The target was the bacterial chemotaxis protein CheW.

Target sequence: MLQLVSFFLGDEEYAIDVLKVQGIDRVSEITRVPRAPDFVQGVINLRGKIVPIIDLRSRIGLPPKEADRNSRVIVVDMGREVVGLRVDGVREVLRVPASVVEPPPDMTNAESNEFVEGMGKLEDRIILILNVDKILDSSERQALRNFTEDQS

Starting minibinder sequence: SRFFEQAEPFISELRDKVDDEEIYTLIGIAFKNFGDDAEALVRKLYDEADGDADKLFDLINEENQDYFFANQ

The predicted pose of the binder on its target:
Amino acid sequence: MLQLVSFFLGDEEYAIDVLKVQGIDRVSEITRVPRAPDFVQGVINLRGKIVPIIDLRSRIGLPPKEADRNSRVIVVDMGREVVGLRVDGVREVLRVPASVVEPPPDMTNAESNEFVEGMGKLEDRIILILNVDKILDSSERQALRNFTEDQS
Amino acid sequence: SRFFEQAEPFISELRDKVDDEEIYTLIGIAFKNFGDDAEALVRKLYDEADGDADKLFDLINEENQDYFFANQ
């Protein structure tokens, strides 16, 4: 049984392991920082910590979209890094039996194949399950750690 | 997975008063973080929010984030 938080990117539903989620931020204004790695949209200040923001639309090859009142930042623990994932909206926590998880489909952005680990089919919903730890590759994670250390 | 099972009777009690799946998500995270103390905490925050769902969201989210960053 998988415990997931689901969210939207465009018209598609995605999900991540609830154990990775530390919070959901409603902040729509993200501070752009010069010298940020190219994949970092900007930062937010959470409880005195600078949290870099990754636009998940960009990671899966969707066109950029201006944030609106449904936009959310999902704060996730990637072990040595803490990041905010900007999404188009959070839907719910749900339980998905492992038996209904199928191999991931081919993604439009081939780099997304590295972190889309499965596809859950629930009645009339298709949910793409992401591996949070693989959203950034090893060089991106190192660049993020260096960036975050320079900001502290 | 166990955290949401522990939270479920409490969330069920709240569904008539709070119709917000994001708040239920944050409550589940609070049960992960605070265990046996989570229900009392969320009841306190619910009372503090005084019927304002946005304030309740913010209060629970802040407690979860304070816990997370204190344990970094």

All structures and changes in binding described here were predicted by computer, not measured in experiments.

## Mutant 1: L26F

The edit L26F, in the binder's second helix, sharply lowered predicted affinity relative to the starting design and was discarded. The leucine had rested against target I24. With phenylalanine, the binder could not be placed reliably on the target, so there were no new contacts to inspect. The rigid ring may have been too bulky for the space.

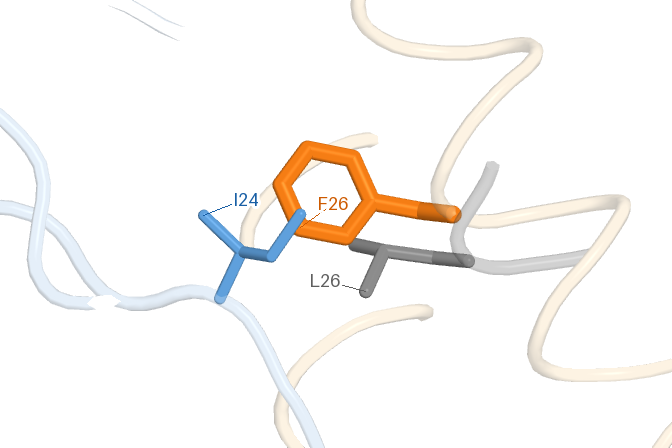
Binder edit L26F beside target I24, with the old side chain in gray, the new one in orange and the target in blue. Only one of the repeated predictions is pictured each time, with dashes for its possible hydrogen bonds; the description keeps to bonds found in a majority of the models.

## Mutant 2: Q65Y

With Q65Y in helix 4, the binder was predicted to bind more tightly, and this became the best design so far. Glutamine had contacted only L46 of the target. Tyrosine kept that contact, spread across target Q22, G23, D25, R47 and V75, and hydrogen-bonded to D25. Its broad ring probably filled unused space, while its hydroxyl suited the acidic neighbor.

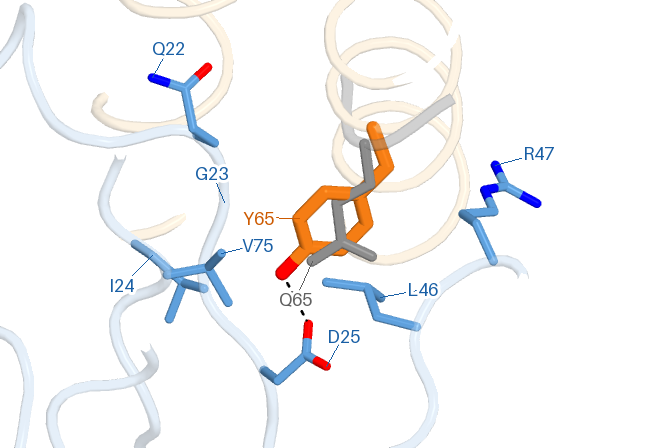
Q65Y among target residues Q22, G23, D25, L46, R47 and V75.

## Mutant 3: E22P and I29L

Together, the helix 2 edits E22P and I29L left predicted affinity about the same, and neither was kept. Proline gave up glutamate's salt bridge to target R72 and its contact with V90, while leucine met target V21 as isoleucine had. Binder S1, E21 and K32 also lost interactions. The contacts did not explain why these losses were tolerated.

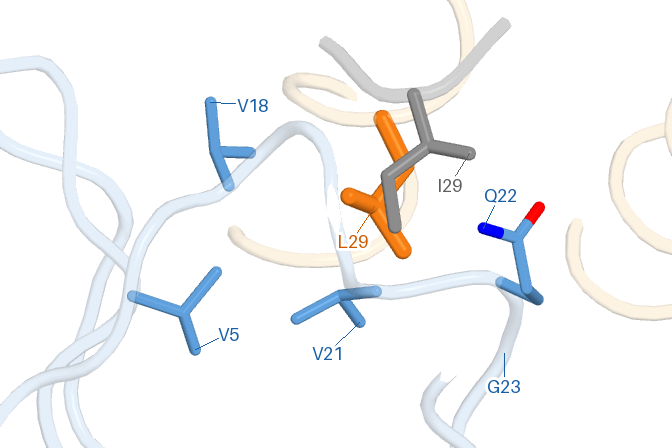
I29L with target V21 and nearby V5, V18, Q22 and G23.

## Mutant 4: D66E

The predicted effect of D66E, in helix 4, was neutral, so aspartate stayed. It had formed a salt bridge with target R47, whereas the longer glutamate simply lay against that arginine. This suggested that the charge pair added little.

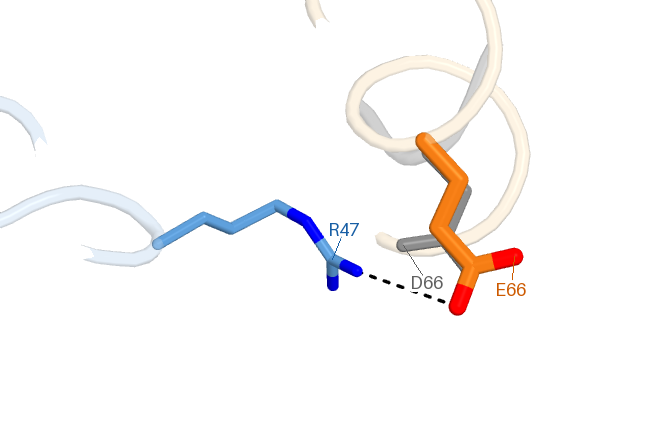
D66E next to target R47.

## Mutant 5: S1R

S1R, in the loop at the binder's N-terminus, made no clear difference to predicted binding and was dropped. Serine had hydrogen-bonded to target Q3, which arginine only grazed, and a salt bridge from binder E5 to target R95 disappeared. Chain ends are often mobile, which may have limited the value of these interactions.

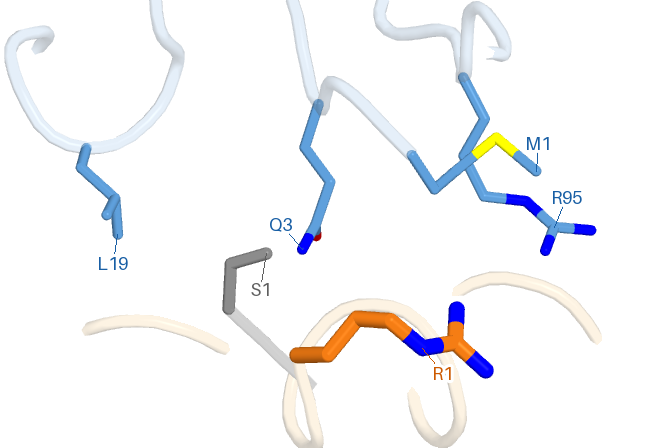
S1R with target M1, Q3, L19 and R95.

## Mutant 6: K32R

Predicted affinity rose with K32R in helix 2, and the edit was carried forward. Lysine had hydrogen-bonded to the target backbone at L19 and V21. Arginine preserved those bonds and added others to Q22 and the backbone of V18. Its guanidinium group can donate hydrogen bonds in several directions, a likely match for this cluster of acceptors.

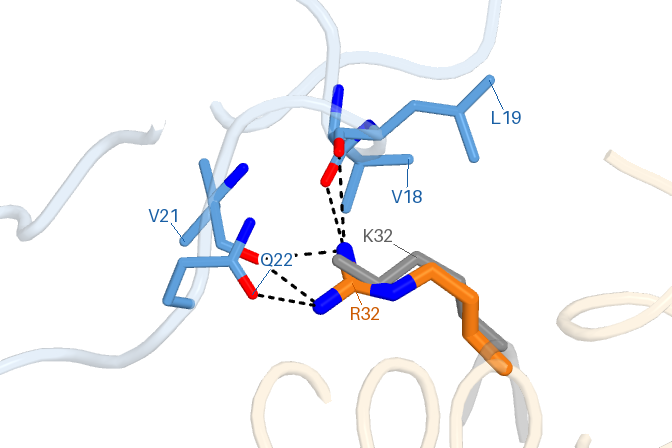
K32R alongside target V18, L19, V21 and Q22.

## Mutant 7: F57H

F57H, in helix 4, had a positive predicted effect and joined Q65Y and K32R in the best design so far. Phenylalanine had pressed against target I24 and R26, while histidine only brushed I24. Meanwhile, binder L26 gained contact with target G23. The smaller ring may have let the helices settle better, though the contacts offered no clear explanation.

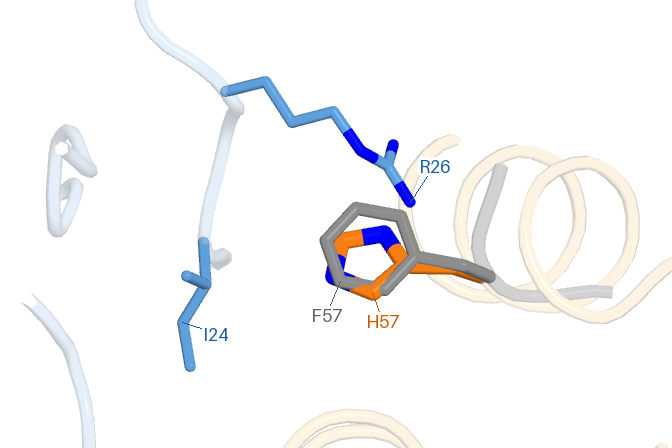
F57H near target I24 and R26.

## Mutant 8: F68N

The helix 4 mutant F68N was predicted to bind much more weakly than the best design so far and was rejected. Phenylalanine had covered target Q22, D77 and V82. Asparagine reached only Q22, bonding to its backbone, and binder R32 lost its own bond to that residue. The new polar contact was apparently a poor substitute for the ring's broad surface.

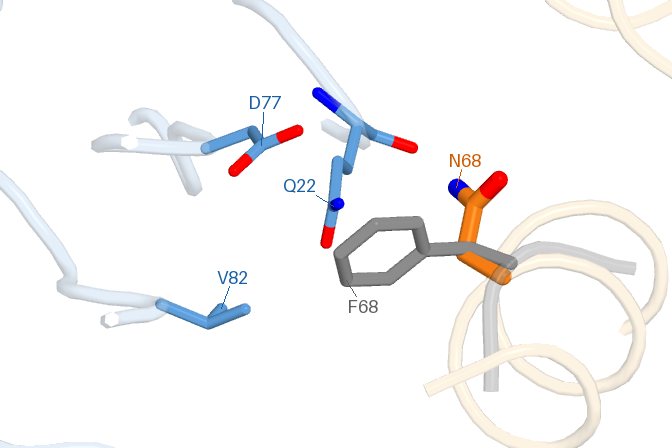
F68N with target Q22, D77 and V82.

## Mutant 9: R32N

Predicted affinity fell with R32N, so arginine remained. Its hydrogen bonds to target V18, L19, V21 and Q22 gave way to a glancing contact with L19. Asparagine can also donate hydrogen bonds, but was probably too short to deliver them from helix 2. New contacts between binder E62 and target R47 did not make up the difference.

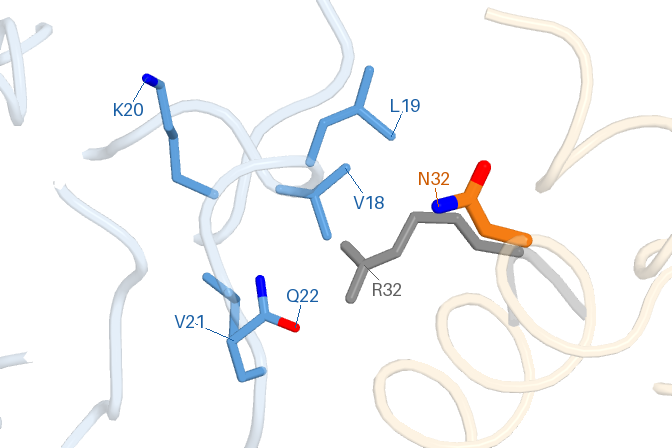
R32N beside the target stretch from V18 to Q22.

## Mutant 10: R32L

R32L had a negative predicted effect and was not adopted. Leucine leaned against target L19, but its hydrocarbon side chain could make none of arginine's hydrogen bonds. Taken with the asparagine result, this suggested that the position needed both reach and hydrogen-bond donors.

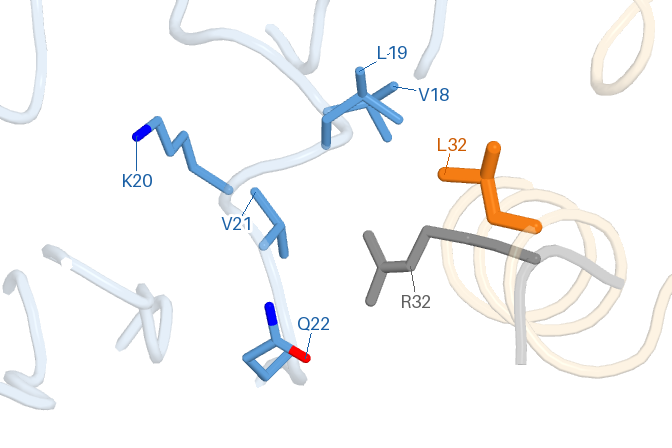
R32L with target V18, L19, K20, V21 and Q22.

## Mutant 11: I29A

The binder carrying I29A in helix 2 was predicted to bind more weakly, and isoleucine was retained. It had sat against target V21, which alanine scarcely reached. Binder E22 and T25 picked up contacts, but R32 lost its bond to the backbone of target V18. Since leucine had been tolerated here alongside E22P, hydrophobic bulk seemed to matter more than exact shape.

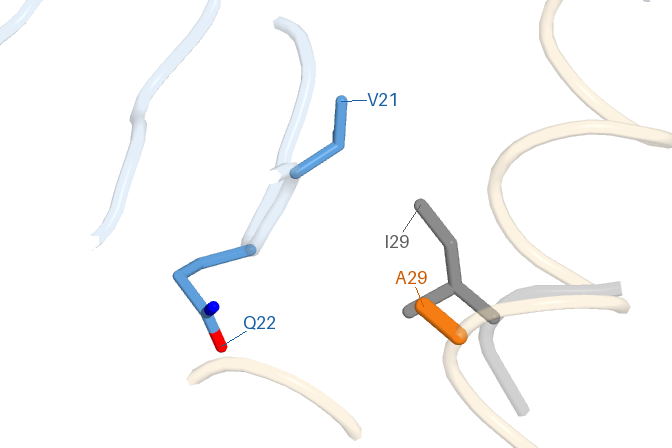
I29A next to target V21 and Q22.

## Mutant 12: E22Y and F68Q

When E22Y and F68Q were combined, predicted affinity fell steeply, and both were discarded. Tyrosine still touched target R72 and V90 but could not form glutamate's salt bridge. Glutamine hydrogen-bonded to target Q22 while losing the ring's contacts with D77 and V82. The resemblance to F68N made F68Q the likelier cause, although neither edit was tested alone.

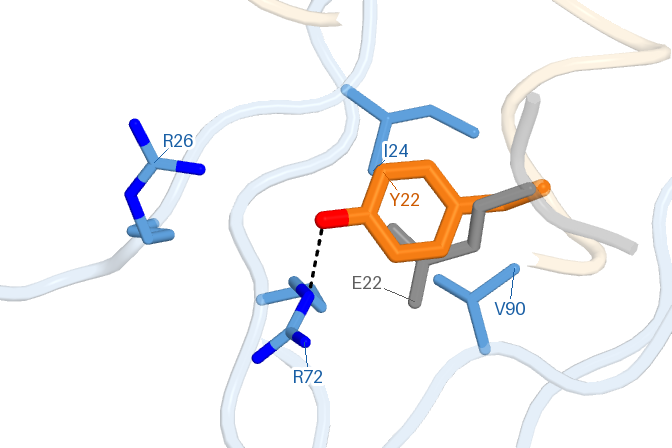
E22Y among target I24, R26, R72 and V90.

## Mutant 13: D66S

D66S left predicted binding essentially unchanged and was not carried forward. Serine touched target R47 without aspartate's salt bridge, and binder S1 lost a hydrogen bond to target Q3. With both glutamate and serine tolerated, position 66 appeared to require neither a precise length nor a negative charge.

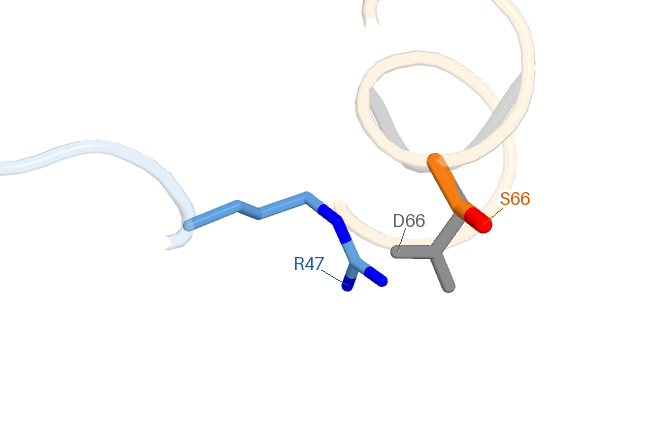
D66S beside target R47.

## Mutant 14: F68I

The predicted effect of F68I was negative, so phenylalanine stayed. Isoleucine held on to target Q22 but not D77 or V82, although binder F69 gained contact with V82 while losing target R47. The penalty was smaller than with asparagine, suggesting that hydrophobic character helped but could not replace the span of an aromatic ring.

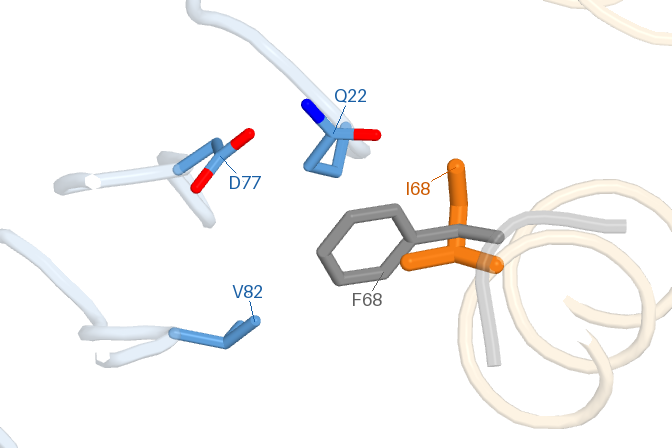
F68I near target Q22, D77 and V82.

## Mutant 15: T25I and G28Y

The mutant with T25I and G28Y, about a turn apart in helix 2, was predicted to bind more tightly and became the best design so far. Isoleucine kept threonine's contacts with target I24 and V93 and added V5 and E92. Tyrosine settled on target V93, where glycine had made no consistent contact. Elsewhere, binder R32 gained contact with target L19, and binder E62 formed a backbone hydrogen bond with target R47.

Fuller coverage of the hydrophobic strand surface probably helped, and replacing glycine may have steadied the helix. The benefit could not be assigned to either edit alone.

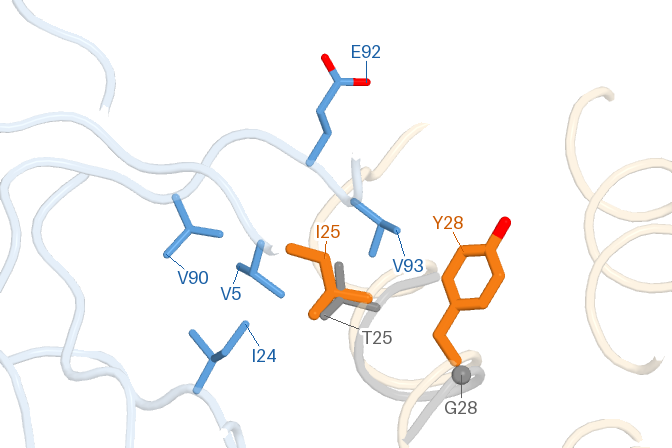
T25I and G28Y with target V5, I24, V90, E92 and V93.

## Mutant 16: E21G

Predicted affinity held roughly steady with E21G in helix 2, and the edit was left out. Glutamate had lain against target E92, bringing like charges together, while glycine made only faint contact with target R91 and E92. Any relief from repulsion may have been offset by lost packing or a more flexible helix.

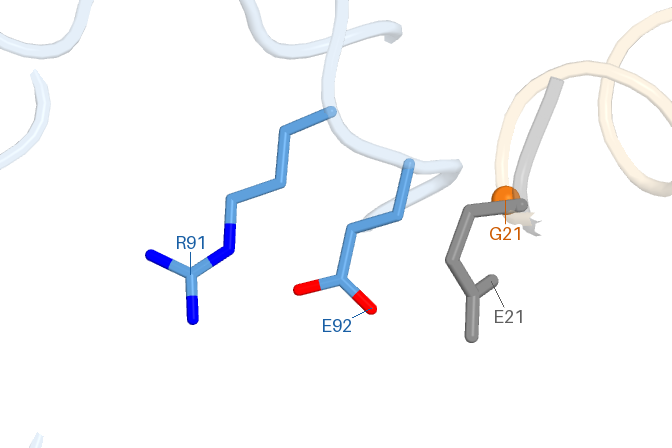
E21G next to target R91 and E92.

## The final design

The best design overall carried T25I, G28Y, K32R, F57H and Q65Y. It was predicted to bind much more tightly than the starting design, and its interface was modelled with confidence.

Final sequence: SRFFEQAEPFISELRDKVDDEEIYILIYIAFRNFGDDAEALVRKLYDEADGDADKLHDLINEENYDYFFANQ

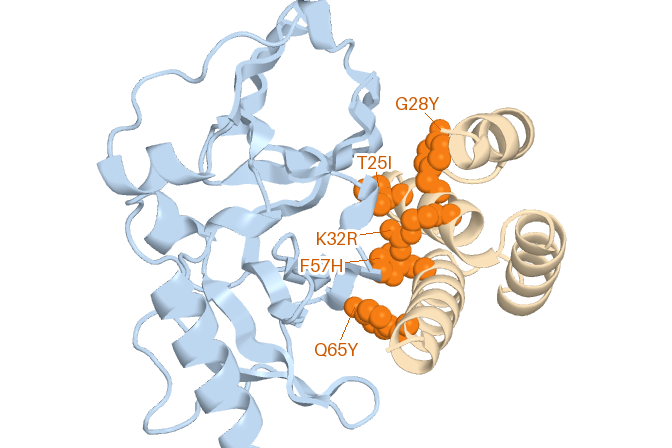
The final complex, with CheW in pale blue, the binder in pale orange and the side chains that differ from the start as orange spheres.

## What CheW wants from a binder

The predictions favored an interface carried mainly by binder helices 2 and 4. On helix 2, they favored aliphatic side chains at 26 and 29 against target I24 and V21, and the pairing of isoleucine at 25 with tyrosine at 28 around target V93. Position 32 did best with arginine, a long hydrogen-bond donor able to reach the target backbone at V18, L19 and V21.

On helix 4, they favored aromatic rings: tyrosine at 65, lying against target L46 and bonding to D25, and phenylalanine at 68, spanning target Q22, D77 and V82. Histidine was preferred to phenylalanine at 57, for uncertain reasons. Binder positions 1, 21, 22 and 66 each tolerated a change without predicted gain. Binder F3, F4, D54, N61, E62 and F69 also contacted the target, but their preferences went untested.

The predictions argued against phenylalanine at 26, a very small side chain at 29, a short or nonpolar one at 32, and loss of the ring at 68, especially to a polar amide.